# Designing a minibinder against an HxlR family transcriptional regulator

The target is an HxlR family transcriptional regulator from Alphaproteobacteria.

Target sequence: MNASETYPSGCGALAMLTRIANRWSILALLLVAQRPHRFNELRRAMGAISQKMLSQTLKGLERDGLVNRKVTPTVPVTVEYSITELGASLVGSASSLWTWSDAYFADVVQARARFDLQHGLNGSSARAELYRASA

Starting binder sequence: SIIEELLDAIDQNQADLKALAARLKAAESSGDDDLARETRRQIAEVILSFQRNIGRLRFELQKEAEAQ

This is the structural model for those sequences.
């Protein structure tokens, strides 16, 4: 089965993004990406979410293949949610621009200061930024 | 709080994507190529905003976890 039978190319991708782009789906995904969580652990970490809303959120994420639900026959029964490989891929892709920016913002600042200095712009501020970047 | 502000922004991203998806469908159905093109550009901008909000939210959640 291919995505074009259910969701036209591009349209299906937009529908999926629109479905998961909400506070509860994203927060749940990011928390389980850090480590596995039990239902009540997630509820406490997510704050004001109702039990009904959390259950619906997790079922939707499981249906999309982004989280895994594991039942362990302990006494009492333990249910744990964890990130899948697909879910981890989404979280990584969704945060990649931020990660690049965080890693390289100082290099960009240095480049801007060098450009400004070469073009006679904002001289004292440009010199300060070059000193900070070279330190 | 910063986390609450980011969650609000993510909800706004969803609202914007819903509206733009409906507009794109209407533009494509009516053959309005200019509106479809502009709508796709706006969708791309919202997706970039969504990506930034998720990245920052992930960072803030990691900071909280490390502080405990």
């Amino acid at each position: 089965m291919n995505a074009s039978e259910t969701y036209p190319s591009g349209c299906g991708a937009l529908a999926m993004l629109t479905r998961i782009a909400n506070r509860w789906s994203i927060l749940a995904l990011l928390l389980v990406a850090q480590r596995p969580h039990r239902f009540n652990e997630l509820r406490r970490a997510m704050g004001a979410i109702s039990q009904k809303m959390l259950s619906q959120t997790l079922k939707g994420l499981e249906r999309d293949g982004l989280v895994n639900r594991k039942v362990t026959p302990t006494v009492p029964v333990t249910v744990e949610y964890s990130i899948t490989e697909l879910g981890a891929s989404l979280v990584g892709s969704a945060s990649s621009l931020w990660t690049w920016s965080d890693a390289y913002f100082a290099d960009v600042v240095q480049a801007r200061a060098r450009f400004d200095l070469q073009h006679g712009l904002n001289g004292s501020s440009a010199r300060a930024e070059l000193y900070r970047a070279s330190a | 709080s910063i986390i609450e502000e980011l969650l609000d922004a993510i909800d706004q991203n969803q609202a914007d994507l819903k509206a733009l998806a409906a507009r794109l469908k209407a533009a494509e159905s009516s053959g309005d190529d200019d509106l479809a093109r502009e709508t796709r550009r706006q969708i791309a901008e919202v997706i970039l905003s969504f990506q930034r909000n998720i990245g920052r939210l992930r960072f803030e959640l990691q900071k909280e976890a490390e502080a405990q």

All structures and binding effects described here are predicted by computation, and none has been measured in a laboratory.

Trial 1. Predicted binding by the I10Y variant falls far behind that of the starting binder, which remains the working design. Ile10, in the binder's first helix, rests against the target's Asn22 and Ile26. With tyrosine there, the binder has no reliable placement on the target. The aromatic ring may be too large for a space that suits a compact aliphatic side chain.

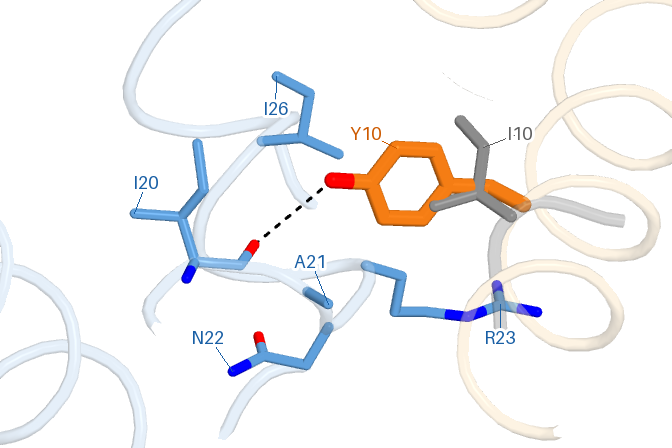
I10Y near target Asn22, Arg23 and Ile26, with the old side chain in gray, the new one in orange and target residues in blue. Only one of the repeated predictions is pictured each time, with dashes for its possible hydrogen bonds; only those that persist from model to model count as bonds in the text.

Trial 2. Benchmarked against the working design, the R56M variant ranks about equally for predicted binding and is not kept. Arg56, in the binder's second helix, lies against target Trp98, and methionine does the same. Both offer a long, flexible chain to the indole ring, which suggests that the positive charge adds little here.

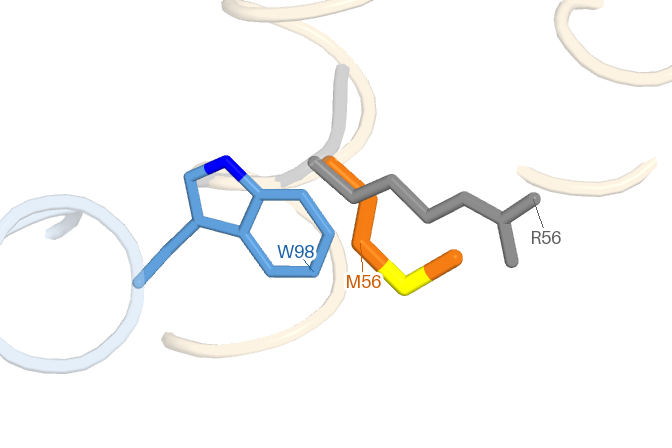
R56M beside target Trp98.

Trial 3. The prediction for I54M is strongly affinity-enhancing, and the swap enters the working design. In the second helix, Ile54 touches target Ile26, Leu30 and Ala94. Methionine keeps Ile26 and Ala94, gives up Leu30 and reaches Leu90 and Val91. Binder Arg58 now hydrogen-bonds to the backbone of target Val91 instead of to Ser95, and binder Gln51 loses its bond to target Ser96. The longer, unbranched side chain probably fits this hydrophobic patch better.

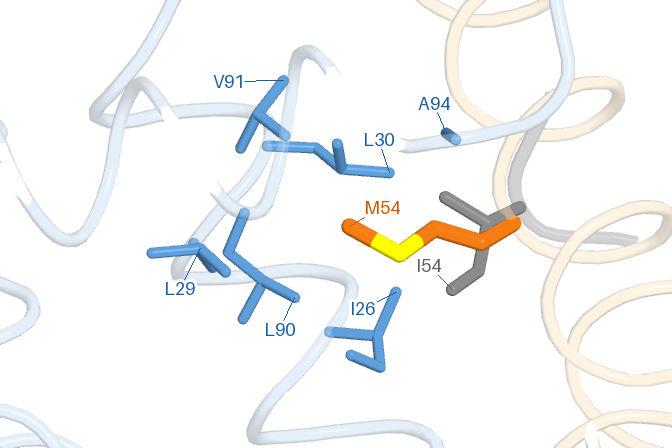
I54M among target Ile26, Leu30, Leu90, Val91 and Ala94.

Trial 4. Computed binding by the L57W variant trails that of the working design by a wide margin, so the swap is dropped. Leu57, about a turn beyond binder Met54, meets target Leu30. The tryptophan variant yields no trustworthy arrangement of the complex. Since both side chains are hydrophobic, size and shape are the likelier problem: a rigid indole may not fit where leucine does.

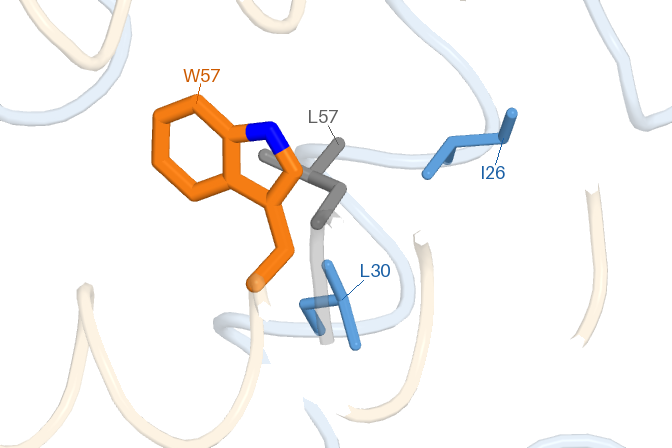
L57W near target Ile26 and Leu30.

Trial 5. Compared with the working design, the M54R variant ranks far lower for predicted binding, and methionine stays. Met54 sits among target Ile26, Leu90, Val91 and Ala94, whereas the arginine variant cannot be placed with confidence. Arginine is also long and flexible, but these nonpolar neighbors presumably offer nothing to repay the cost of stripping water from its charged tip.

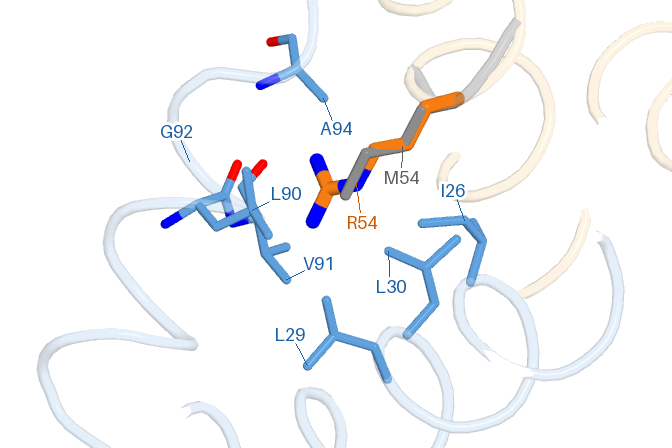
M54R laid onto the earlier design's pose, with target Ile26, Leu90, Val91 and Ala94.

Trial 6. Q14D is predicted to be strongly affinity-reducing and is set aside. Gln14, in the first helix, hydrogen-bonds to the backbone of target Thr18 and touches the loop residues Ala21 and Asn22. Aspartate keeps the loop contacts but loses the bond. Binder Lys18 bonds to that backbone instead, while Met54 shifts from target Leu90 to Leu30. A shorter, charged side chain that cannot donate a hydrogen bond seems a poor substitute for the amide.

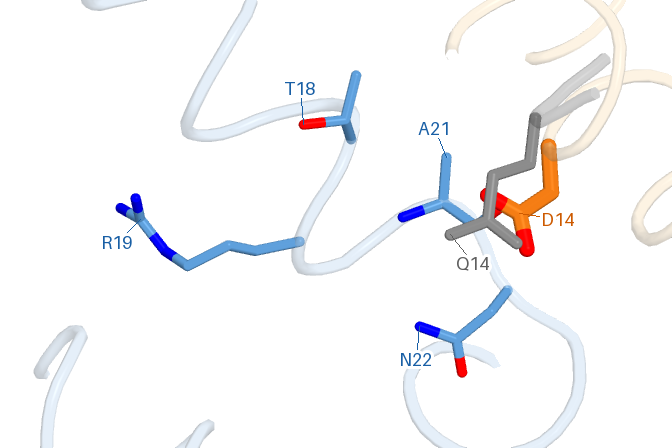
Q14D beside target Thr18, Arg19, Ala21 and Asn22.

Trial 7. Modelled binding by the I10Q variant lags far behind that of the working design, which keeps its isoleucine. Glutamine still touches target Ile26 but no longer Asn22. The second helix is affected too: Met54 trades target Leu90 and Val91 for Leu30, and binder Leu57 loses Leu30, although binder Gln51 gains contacts with target Ser96 and Leu97. A polar residue at position 10 may disturb how both helices sit.

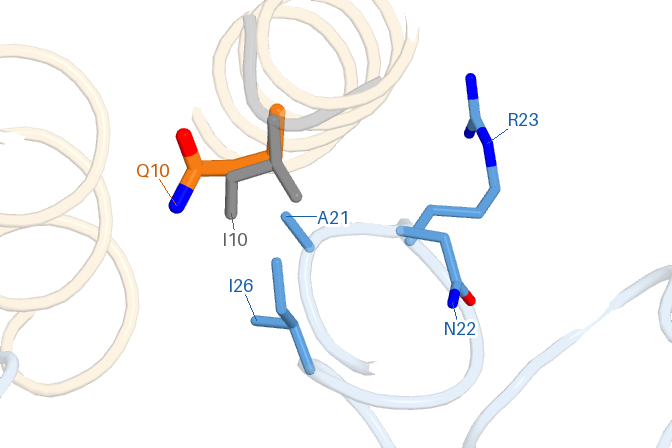
I10Q near target Ala21, Asn22, Arg23 and Ile26.

Trial 8. Set against the working design, the R58N variant ranks higher for predicted binding, and the swap is carried forward with I54M. Arg58, in the second helix, lies against target Leu30 and Val91 and hydrogen-bonds to the Val91 backbone. Asparagine keeps Leu30, lets go of Val91 and bonds to target Ser95. A short, neutral amide may make its polar contact with less loss of flexibility than arginine does.

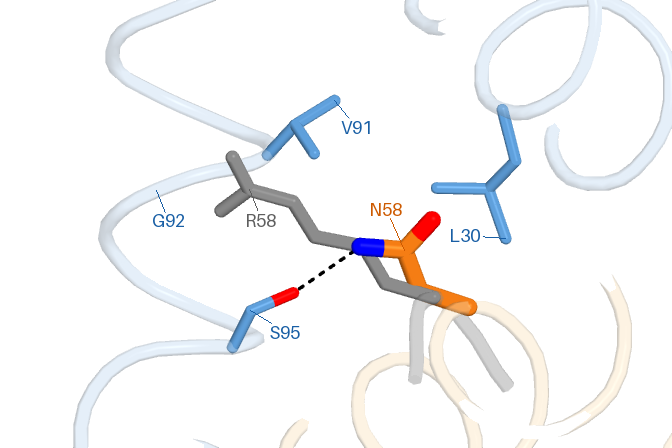
R58N with target Leu30, Val91 and Ser95.

Trial 9. The computed effect of I10D is strongly affinity-reducing, and the swap is discarded. No dependable complex emerges to show what becomes of the contacts that Ile10 makes around target Ile26. Burying a carboxylate there is probably costly. With tyrosine, glutamine and aspartate all faring much worse, this position appears to need both moderate size and nonpolar character.

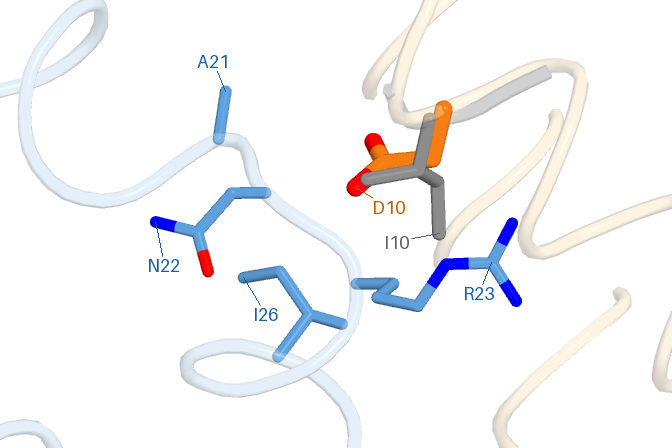
I10D laid onto the earlier design's pose, with target Ala21, Asn22, Arg23 and Ile26.

Trial 10. Predicted binding by the F59M variant resembles that of the working design, so phenylalanine stays. Phe59, late in the second helix, touches target Trp98 and Asp102, while methionine makes no consistent contact with the target. Losing these contacts has little effect, which suggests that a residue can lie at an interface without contributing much to it.

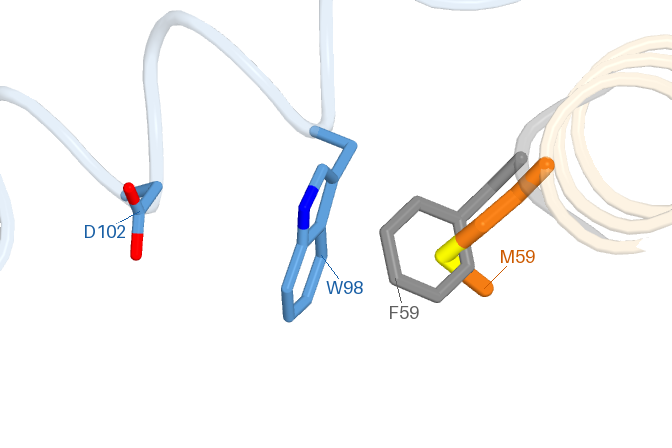
F59M near target Trp98 and Asp102.

Trial 11. Benchmarked against the working design, the Q51L variant ranks higher for computed binding, and the swap joins I54M+R58N. Gln51, in the second helix, hydrogen-bonds to the backbone of target Ser93 and touches Ala94. Leucine rests against target Leu97 instead. In the first helix, Gln14 gains a bond to the backbone of target Arg19 and leaves Asn22, and binder Ala21 parts from target Leu14. Nonpolar contact at position 51 seems worth more than the lost hydrogen bond, though these distant shifts may contribute.

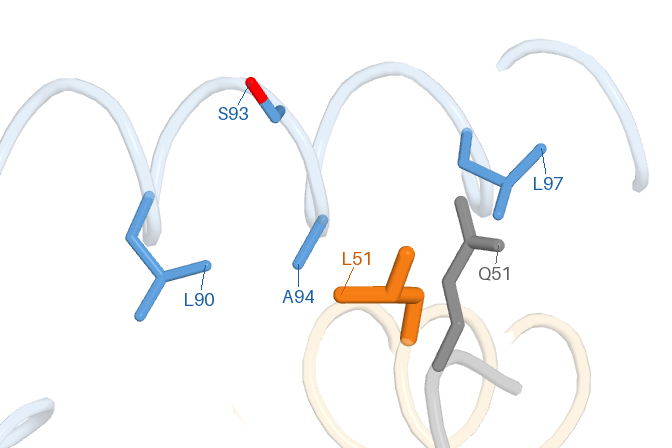
Q51L beside target Ser93, Ala94 and Leu97.

Trial 12. F59M, now made in the design carrying Leu51, is predicted to be affinity-neutral and is not adopted. This time methionine preserves the contact that Phe59 makes with target Trp98, and binder Phe50 picks up target Leu17. The outcome is similar whether or not methionine reaches the tryptophan, again pointing to a minor role for that contact.

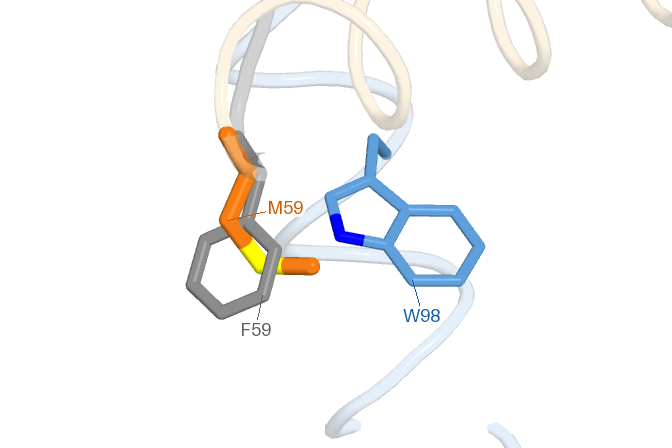
F59M beside target Trp98.

Trial 13. Expected binding by the R52L variant is close to that of the working design, which stays as it is. Arg52, in the second helix, only grazes target Leu97, Trp98 and Ser101. Leucine settles more firmly against Leu97 and Trp98, and binder Gln14 regains target Asn22. The contacts do not explain why this added packing brings no clear benefit.

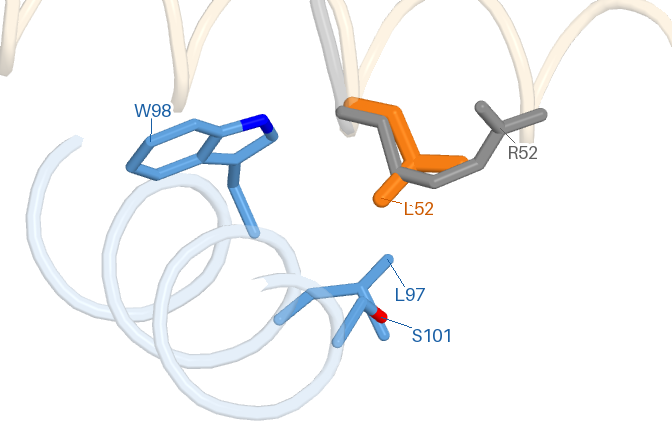
R52L near target Leu97, Trp98 and Ser101.

Trial 14. Relative to the working design, the F59P variant ranks far lower for predicted binding and is rejected. Proline hardly reaches target Trp98. Hydrogen bonds disappear between the backbone of binder Leu61 and target Gln34, and between binder Gln14 and the backbone of target Arg19, although binder Gln62 now touches Gln34. Since methionine can lose Trp98 harmlessly, the likely cause lies in the backbone: proline lacks an amide hydrogen and tends to distort helices.

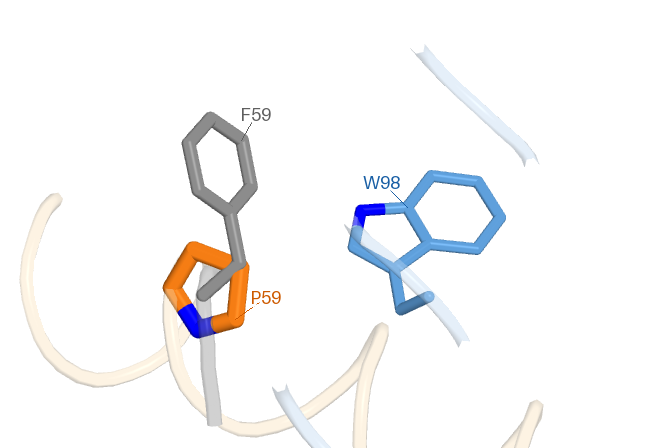
F59P beside target Trp98.

Trial 15. The prediction for N58L is strongly affinity-reducing, so asparagine is retained. Leucine keeps the contact with target Leu30 but cannot hydrogen-bond to Ser95. The bonds from binder Gln14 and Leu61 to target Arg19 and Gln34 also vanish, while binder Ala21, Leu51 and Met54 gain nonpolar contacts. Arginine and asparagine both form hydrogen bonds from position 58, so a polar group here may help hold the helix in register.

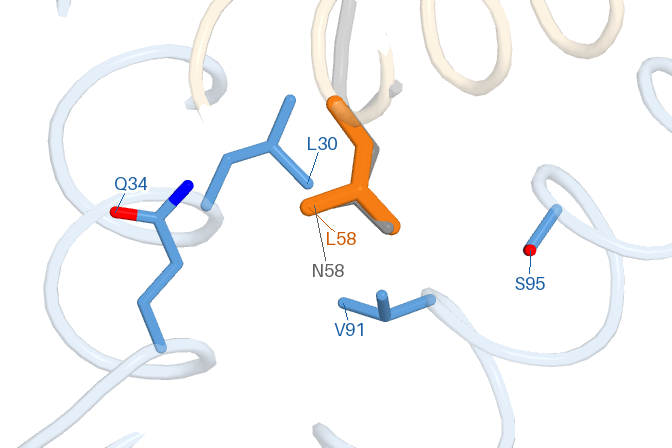
N58L with target Leu30, Gln34, Val91 and Ser95.

Trial 16. Modelled binding by the G55N variant falls far short of that of the working design, and glycine stays. Gly55, in the second helix, only brushes target Ala94, Ser95 and Trp98. Asparagine presses against Ala94 and Ser95. Some packing appears elsewhere, but binder Ile10 loses target Ala21, binder Arg56 loses target Trp98, and binder Gln14 loses its bond to target Arg19. Glycine probably permits a close approach that the added side chain obstructs.

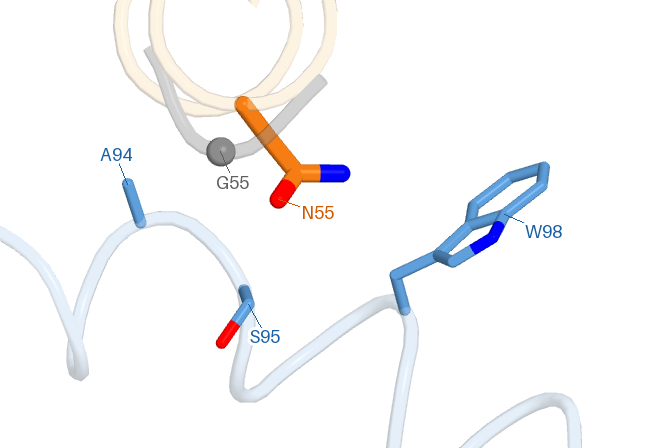
G55N near target Ala94, Ser95 and Trp98.

Trial 17. Against the working design, the L7D variant ranks far lower for computed binding and is not kept. Leu7, early in the first helix, lies against target Arg23 and Leu27. With aspartate, the binder's position on the target becomes uncertain. An acid near arginine might look attractive, but binder Asp8 and Asp11 already pair with Arg23. The swap plausibly removes useful hydrophobic surface while crowding negative charges together.

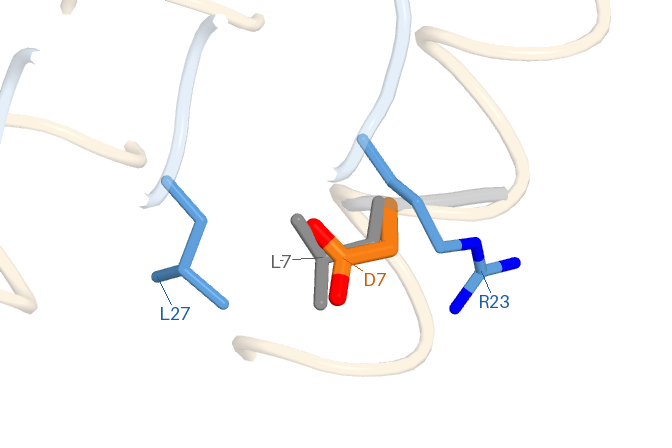
L7D beside target Arg23 and Leu27.

Trial 18. F59H is computed to be affinity-neutral, leaving the working design unchanged. Histidine lies against target Trp98, as binder Phe59 does, despite its smaller and more polar ring. Taken with the methionine and proline results, this suggests that position 59 accepts varied chemistry as long as the helix is preserved.

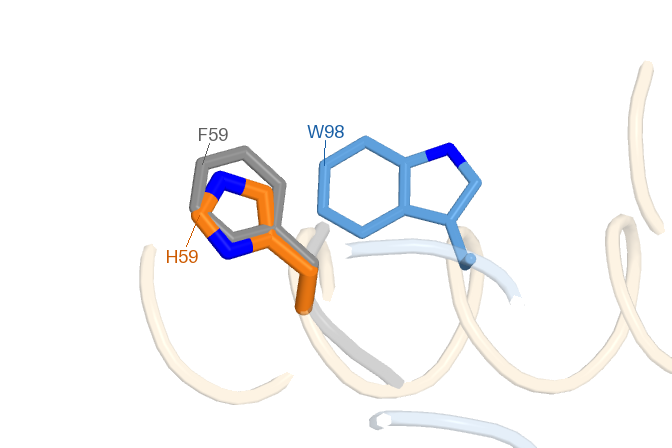
F59H beside target Trp98.

Trial 19. Predicted binding by the L48Y variant roughly matches that of the working design, and the swap is not taken up. Leu48, in the second helix, makes only glancing contact with target Leu97, whereas tyrosine rests against it. As at position 52, fuller contact brings no clear gain, perhaps because it lies at the rim of the interface.

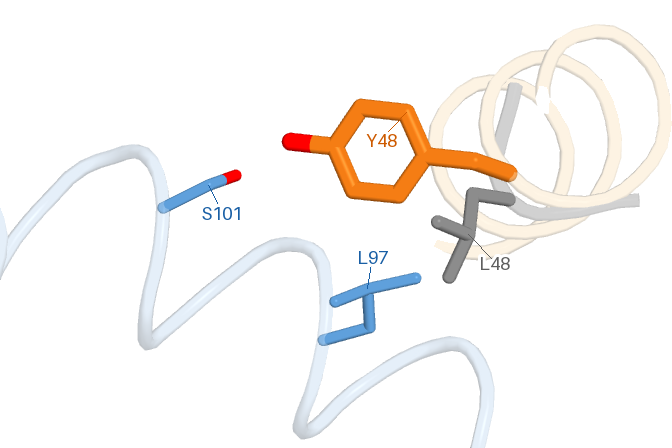
L48Y near target Leu97 and Ser101.

The best design overall carries Q51L+I54M+R58N. Its predicted binding is far better than that of the starting binder, and its interface is modelled with confidence.

Final binder sequence: SIIEELLDAIDQNQADLKALAARLKAAESSGDDDLARETRRQIAEVILSFLRNMGRLNFELQKEAEAQ

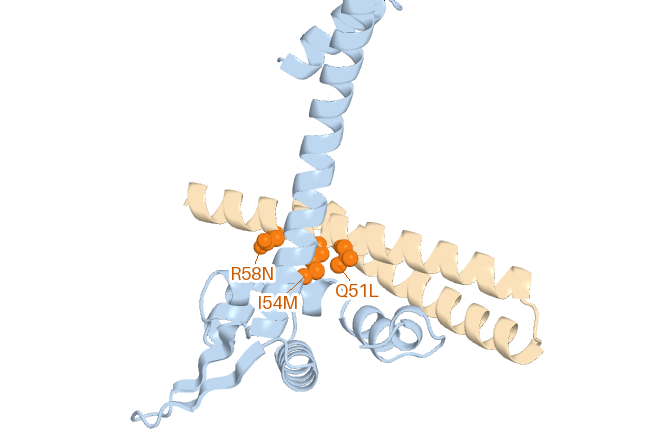
The whole final complex, with the target in pale blue, the binder in pale orange and side chains that differ from the start as orange spheres.

On the binder's first helix, the predictions favor aliphatic residues at positions 7 and 10: leucine against target Arg23 and Leu27, and isoleucine against target Ala21, Asn22 and Ile26. At position 14 they favor glutamine, which bonds to the target backbone. Binder Glu4, Asp8 and Asp11 form modelled salt bridges with target Arg23, although no trial tests them.

On the second helix, they favor leucine at 51 against target Leu97, and methionine at 54 reaching target Ile26, Leu90, Val91 and Ala94. Position 55 does better as glycine, 57 as leucine against target Leu30, and 58 as asparagine bonded to target Ser95. Positions 48, 52, 56 and 59, near target Leu97 and Trp98, tolerate some change but show no clear gain.

The predictions argue against charge at positions 7, 10, 14 and 54, a polar amide at 10, added bulk at 10, 55 and 57, loss of the hydrogen-bonding group at 58, and proline at 59. Overall, they favor nonpolar side chains sized to the target's hydrophobic patch, with well-placed hydrogen bonds around it.